# Mutating a minibinder against a bacterial DUF4384 protein

The target was a bacterial DUF4384 domain-containing protein, possibly just one domain of it, and the binder was a 93-residue helical minibinder.

Target sequence: MLLGVTLGTLISAAIVWLRPLPTGIAEVEIIELHNDRAAGQSWVLELEADRTGYPFLIHLDKAGRASLLFPEGEIMAIGPGERRRLPDASGQRGWRNAGGEIWVTLSSTPYLALDRLFAMTERAADDATTEAAARRAARKVLRRQLGPGVTVRLPDGD

Starting binder: GLIAQIQQTQAQITDGIVTNLQIFIAASIDEGASKIKKAIKAGKKSAKYLGKLIKKITKDFFKDLKKFIKKIFNDPAFQDKFKKLKKLLKKAS

Structure prediction before any mutation:
């Protein structure tokens, strides 16, 4: 029976509703990788959390389309004061620079219904007439559904 | 302490359920509105047609909601949190 979970749900929902949560991300930095043998530019992201959570990195391209950049498999937990360098997968030195921006959020849960969220952001971006308006519309959806995040602009790749 | 760990775990479960239900509901409303807007743009404005469309959208929503709730409760990450809460409550008793 779910009575205890139901009561805890109501109390927790009231607390969340009454107090906007901070991002939980203290610092985010994009570090470009210079590679004399590889085509194109690569980058890594360093982040520092000020609370426990699960980082999600969402890429917004120039047209405002959202896609999941991290996690790609295993969920990563981070604690307060911890710094992480991503990607952390063996054999991957960084992500290729495709322009646009990275939306960084620290979720209190390891699961997010991203397929539905991204469909909603795509519809919002598709209604816009310019790329800048499309990106603004996409960011508005992400902010509304996930709360404030930290946006990091990628260097102009081309 | 133990009480704080129980409260933290309960809050994580609650936040996860609430956040994902909010995304699901918002996305479902947005999708339904898009279907209605598309029908009106195509000239299908009769109360009979729009009523049938709204009825179909509502039926599909509850069907999808059942599947979505099942997916949440069967997700390994939520299962791990439920197990952790259960252990903490047993330890407190």
């Amino acid at each position: 029976m779910l009575l205890g979970v139901t009561l805890g749900t109501l109390i927790s929902a009231a607390i969340v509703w009454l107090r906007p949560l901070p991002t939980g991300i203290a610092e985010v930095e994009i570090i470009e990788l210079h590679n004399d043998r590889a085509a194109g530019q690569s980058w890594v992201l360093e982040l520092e959390a000020d609370r426990t959570g699960y980082p999600f990195l969402i890429h917004l391209d120039k047209a405002g389309r959202a896609s999941l950049l991290f996690p790609e498999g295993e969920i990563m937990a981070i604690g307060p004061g911890e710094r992480r360098r991503l990607p952390d997968a063996s054999g991957q030195r960084g992500w290729r620079n495709a322009g646009g921006e990275i939306w960084v959020t620290l979720s209190s849960t390891p699961y997010l219904a991203l397929d539905r969220l991204f469909a909603m952001t795509e519809r919002a971006a598709d209604d816009a007439t310019t790329e800048a308006a499309a990106r603004r519309a996409a960011r508005k959806v992400l902010r509304r559904q996930l709360g404030p995040g930290v946006t990091v602009r990628l260097p102009d790749g081309d | 302490g133990l009480i704080a760990q129980i409260q933290q775990t309960q809050a994580q479960i609650t936040d996860g359920i609430v956040t994902n239900l909010q995304i699901f509901i918002a996305a479902s409303i947005d999708e339904g509105a898009s279907k209605i807007k598309k029908a009106i743009k195509a000239g299908k404005k009769s109360a009979k047609y729009l009523g049938k469309l709204i009825k179909k959208i509502t039926k599909d929503f509850f069907k999808d909601l059942k599947k979505f709730i099942k997916k949440i409760f069967n997700d390994p990450a939520f299962q791990d949190k439920f197990k952790k809460l259960k252990k903490l409550l047993k330890k407190a008793s």

The site centred on the target's S108–A113 loop and the following helix, which carries R116, L117, M120 and R123. All structures and binding outcomes here were computed, and none was tested experimentally.

Each step mutated the binder and was compared with the parent, the best design up to that point.

## Step 1: Q to R at position 12, F to I at position 78

Predicted affinity decreased. In helix 1, Q12 had only grazed the target's S108 and T109, whereas R12 lay against its like-charged R51. In helix 3, F78 had packed on the target's Y111, while I78 met T109 instead. Charge repulsion or lost aromatic packing may have outweighed a new hydrogen bond from binder N20 to T109. The pair was dropped.

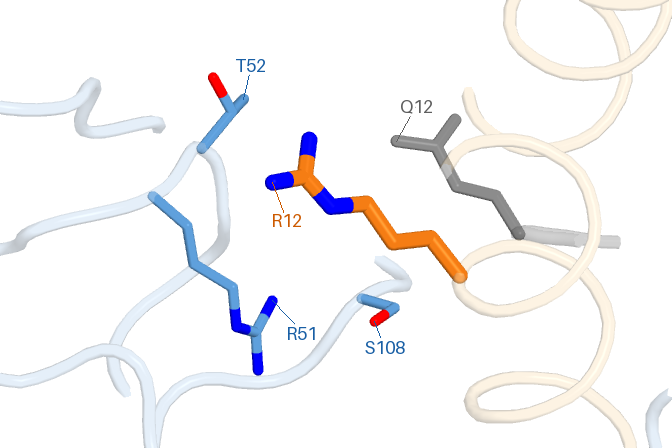
Q to R at position 12 near target R51, T52 and S108, with the old side chain gray, the new one orange and target residues blue. Only one of the repeated predictions is pictured each time, with dashes for its possible hydrogen bonds; only those that persist from model to model count as bonds in the text.

## Step 2: I to L at position 69

Predicted binding was essentially unchanged. Neither hydrophobic side chain made lasting contact with the target from this helix 2 position, and the parent stayed.

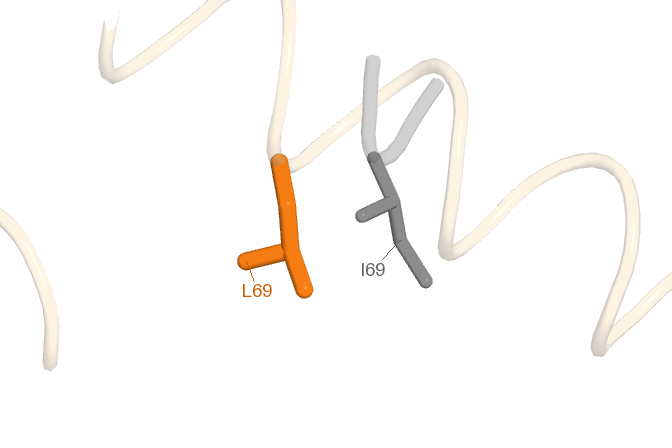
I to L at position 69, with no target residue close enough to draw.

## Step 3: E to L at position 31

Predicted affinity fell sharply, and the variant could not be placed reliably on the target. E31, in helix 1, had only brushed the target's R123. Its negative charge may have suited this arginine-bearing surface, but so faint a contact does not explain the size of the loss. E31 was kept.

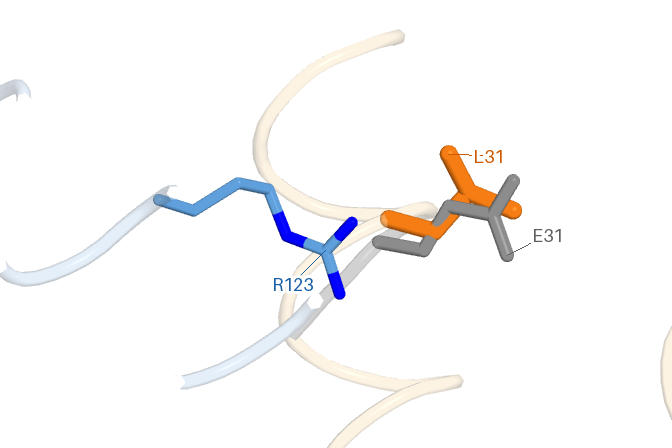
E to L at position 31 near target R123, with the variant laid onto the parent's pose.

## Step 4: N to A at position 20, F to A at position 68

Predicted binding was greatly reduced, leaving no trustworthy pose. In helix 1, N20 had hydrogen-bonded to the backbone of target Y111 and A113 and packed on Y111 and L112. F68, in helix 2, had rested on A113. Alanine offers neither the amide nor the ring, so either loss could have loosened the hold on the loop. Both mutations were discarded.

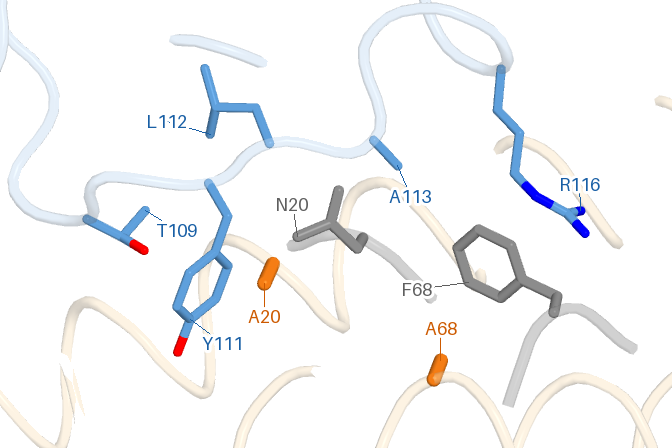
N to A at position 20 and F to A at position 68, with target T109, Y111, L112, A113 and R116.

## Step 5: Q to A at position 22, S to K at position 28

Predicted affinity dropped steeply, and the binding mode became uncertain. These helix 1 residues had been marginal, Q22 near the target's Q145 and S28 near its R116. Lysine might have been repelled by R116, though its effect was not isolated. The parent stood.

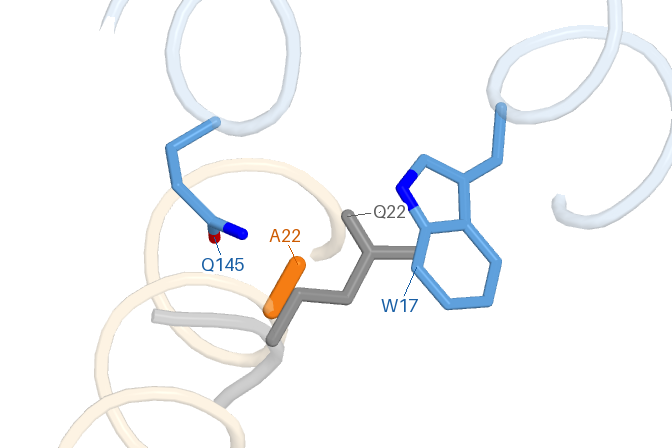
Q to A at position 22, with target W17 and Q145.

## Step 6: D to S at position 30, F to L at position 73

Predicted binding improved, and this variant became the parent. D30, in helix 1, had packed on the target's M120 and formed a salt bridge with R123. The smaller, neutral S30 kept the packing and hydrogen-bonded to R123 instead. Position 73, in helix 2, had no stable target contact as either residue. Neither mutation could be credited alone.

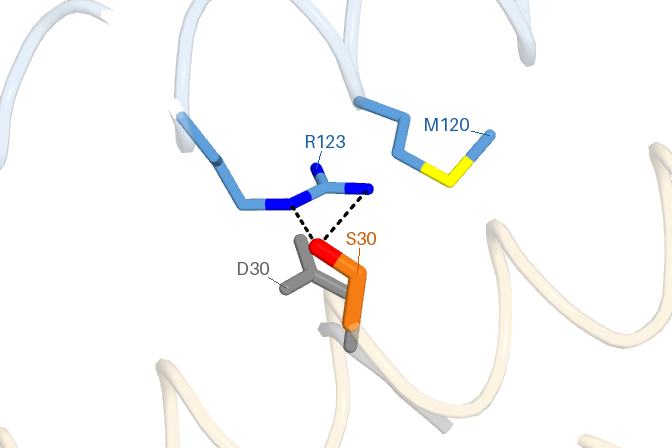
D to S at position 30, with target M120 and R123.

## Step 7: N to F at position 20, E to Y at position 31

Predicted affinity decreased greatly, with no dependable pose. Phenylalanine could not reproduce N20's hydrogen bonds to the backbone of target Y111 and A113, and tyrosine removed the negative charge near R123. Since replacing E31 alone had already been costly, the loss could not be pinned on position 20. Neither mutation was retained.

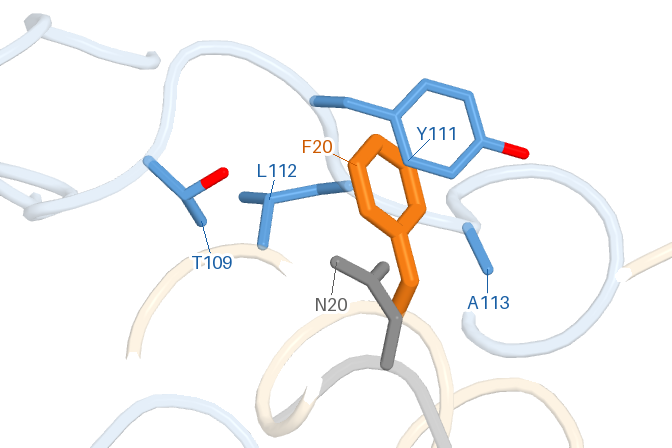
N to F at position 20, laid onto the parent's pose, with target T109, Y111, L112 and A113.

## Step 8: D to Y at position 64

Predicted binding was much reduced. Both the old and new side chains, in helix 2, merely skimmed the target's R116, so the contacts offered little explanation. Losing a longer-range attraction to that arginine was one possibility. D64 stayed.

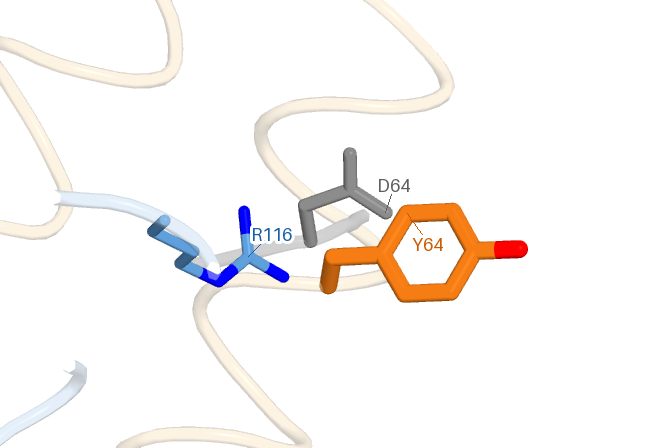
D to Y at position 64, with target R116.

## Step 9: I to Y at position 23

A large decrease in predicted affinity followed, and the model found no convincing placement. I23, in helix 1, had packed against the target's L117 and Q145. Tyrosine's longer, hydroxyl-tipped ring probably did not fit the space that isoleucine filled. The mutation was dropped.

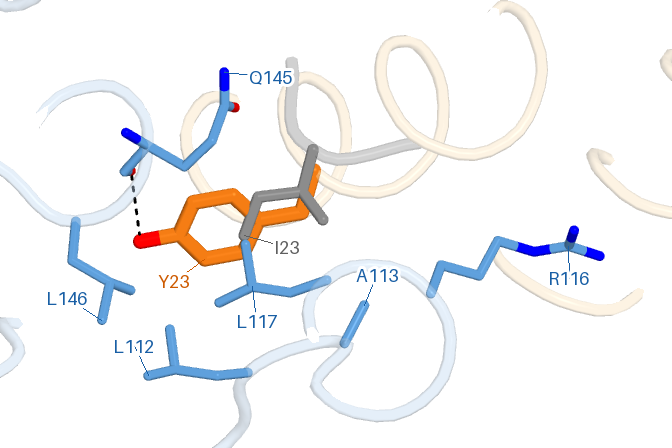
I to Y at position 23, with target L112, A113, R116, L117, Q145 and L146.

## Step 10: D to H at position 75

Predicted affinity increased, making this the new parent. From the binder loop between helices 2 and 3, both D75 and H75 packed on the target's Y111. An imidazole ring plausibly suited the tyrosine better than a carboxylate did. Binder V18 also gained packing on target W17.

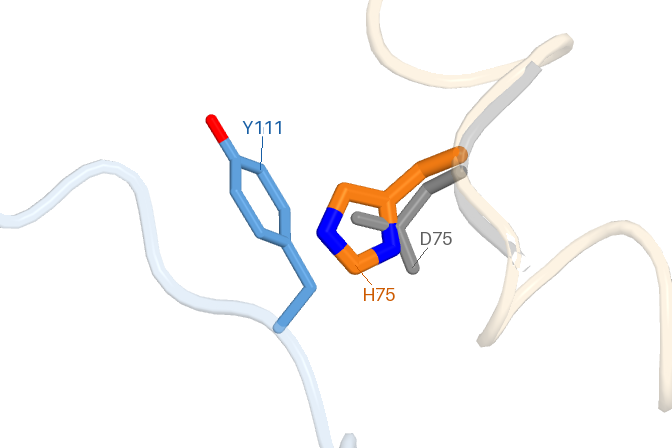
D to H at position 75, with target Y111.

## Step 11: A to Q at position 11

Predicted binding held about level. Neither residue engaged the target consistently from this part of helix 1. Binder D15 lost its hydrogen bond to target S108 without evident cost. A11 was kept.

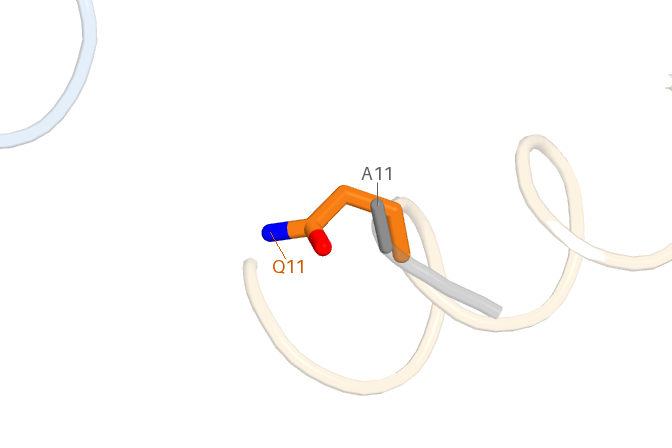
A to Q at position 11, with no target residue within drawing range.

## Step 12: A to I at position 27, H to Y at position 75

Predicted binding was severely reduced, and no reliable complex emerged. A27, in helix 1, had nestled against the target's R116 and M120, with its backbone hydrogen-bonded to R123, while H75 had lain on Y111. Both replacements were larger, and crowding at either place could have been responsible. The pair was discarded.

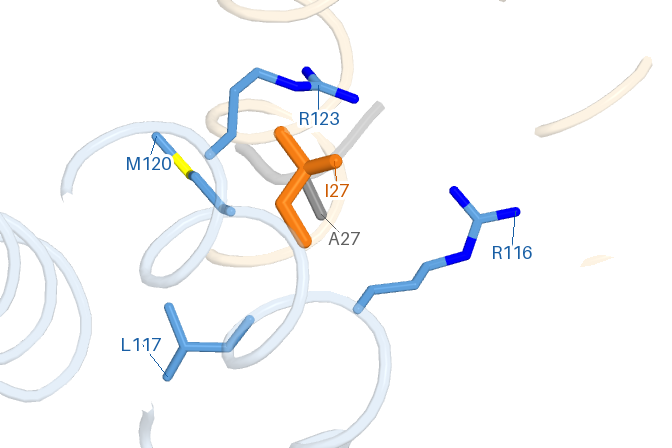
A to I at position 27, with target R116, L117, M120 and R123.

## Step 13: A to V at position 27, S to D at position 30

Predicted affinity was about the same. V27 kept the packing on target R116 and M120 and reached L117, but lacked the backbone hydrogen bond to R123. D30 restored its salt bridge with R123.

Elsewhere, binder I23 gained packing on target L146, and binder S28 and E31 formed a hydrogen bond and a salt bridge, respectively, with R116. Binder A26 lost touch with M120. Gains and losses may have cancelled, and the parent remained.

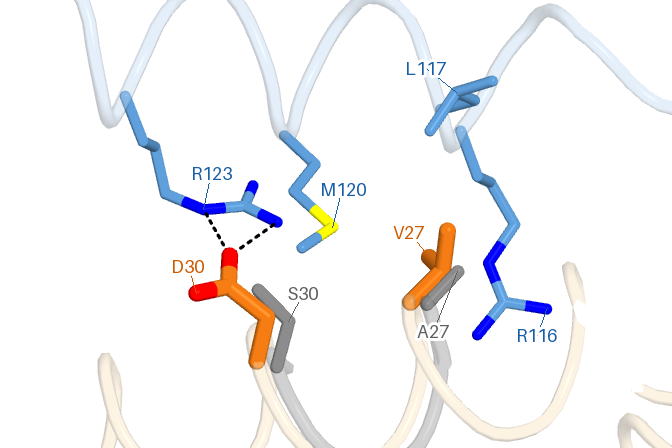
A to V at position 27 and S to D at position 30, with target R116, L117, M120 and R123.

## Step 14: A to W at position 77

Predicted binding showed no clear change. A77, in helix 3, had packed on the target's P110. W77 kept that contact, reached T109 and hydrogen-bonded to Y54, while binder N20 regained packing on L112. There was apparently room for a large ring but no net benefit, so it was not carried forward.

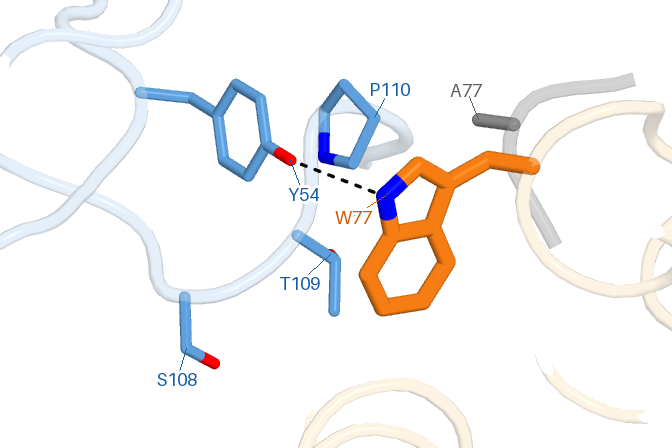
A to W at position 77, with target Y54, S108, T109 and P110.

## Step 15: A to F at position 27

Predicted affinity decreased. F27 packed on target R116, M120 and now A119, but the backbone hydrogen bond to R123 disappeared, as did binder S30's packing on M120. Binder E31 gained a salt bridge with R123, and F68 reached R116. The ring may have disturbed the close fit between the helices. A27 stayed.

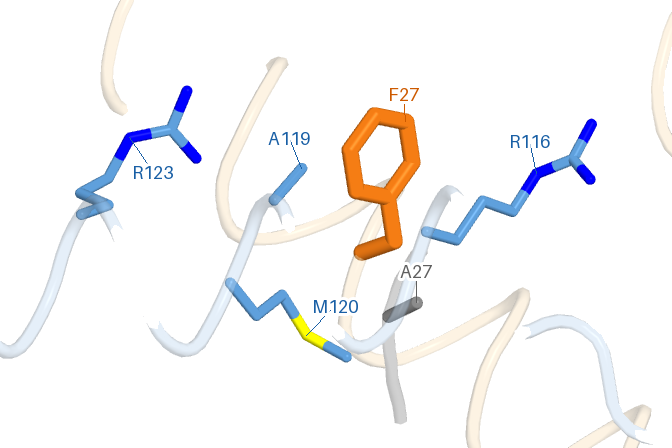
A to F at position 27, with target R116, A119, M120 and R123.

## Step 16: F to M at position 82

Predicted binding was reduced. Neither residue held a contact with the target from this helix 3 position, so any effect was presumably indirect, perhaps through the binder's own packing. F82 was retained.

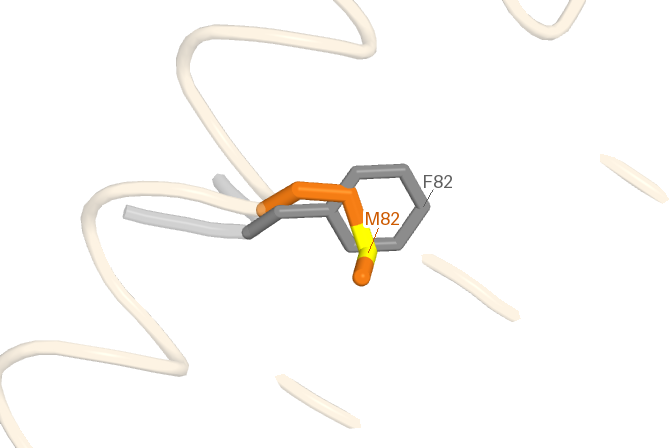
F to M at position 82, with no target residue near enough to show.

## The final design

The best design came from step 10 and carried D to S at position 30, F to L at position 73 and D to H at position 75. Its predicted binding was greatly improved over the start, with a confidently modelled interface.

Final binder: GLIAQIQQTQAQITDGIVTNLQIFIAASISEGASKIKKAIKAGKKSAKYLGKLIKKITKDFFKDLKKFIKKILNHPAFQDKFKKLKKLLKKAS

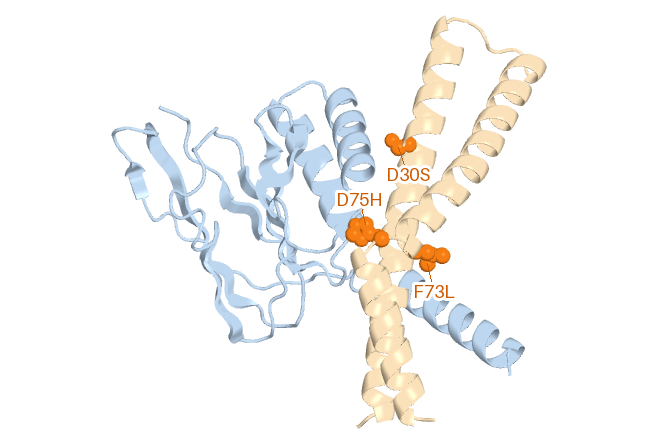
The final complex, with the target pale blue, the binder pale orange and side chains that differ from the start as orange spheres.

## What this target wants

Along the target's helix, the predictions favored compact side chains in binder helix 1: isoleucine at 23 against L117, alanine at 27 against R116 and M120, and a small polar residue at 30 beside R123. Valine at 27 was tolerated together with aspartate at 30. Binder F24, A26 and K37, which formed a salt bridge with target D127, completed this face, while T14, V18 and Q22 met the target's S12–W17 stretch.

At the target's loop, the favored design used N20's amide to bond to the backbone, F68 to cover A113, and H75 and F78 to pack on Y111. Of these, only histidine at 75 was shown to help through a single mutation. Position 77, over P110, accepted either alanine or tryptophan.

The predictions argued against aromatic bulk at 23 and 27, against replacing the acids at 31 and 64 with hydrophobic residues, and against methionine for F82. More tentatively, because the evidence came from paired mutations, they disfavored replacing N20 or adding positive charge near the target's R51 and R116. Extra contacts alone did not ensure higher predicted affinity.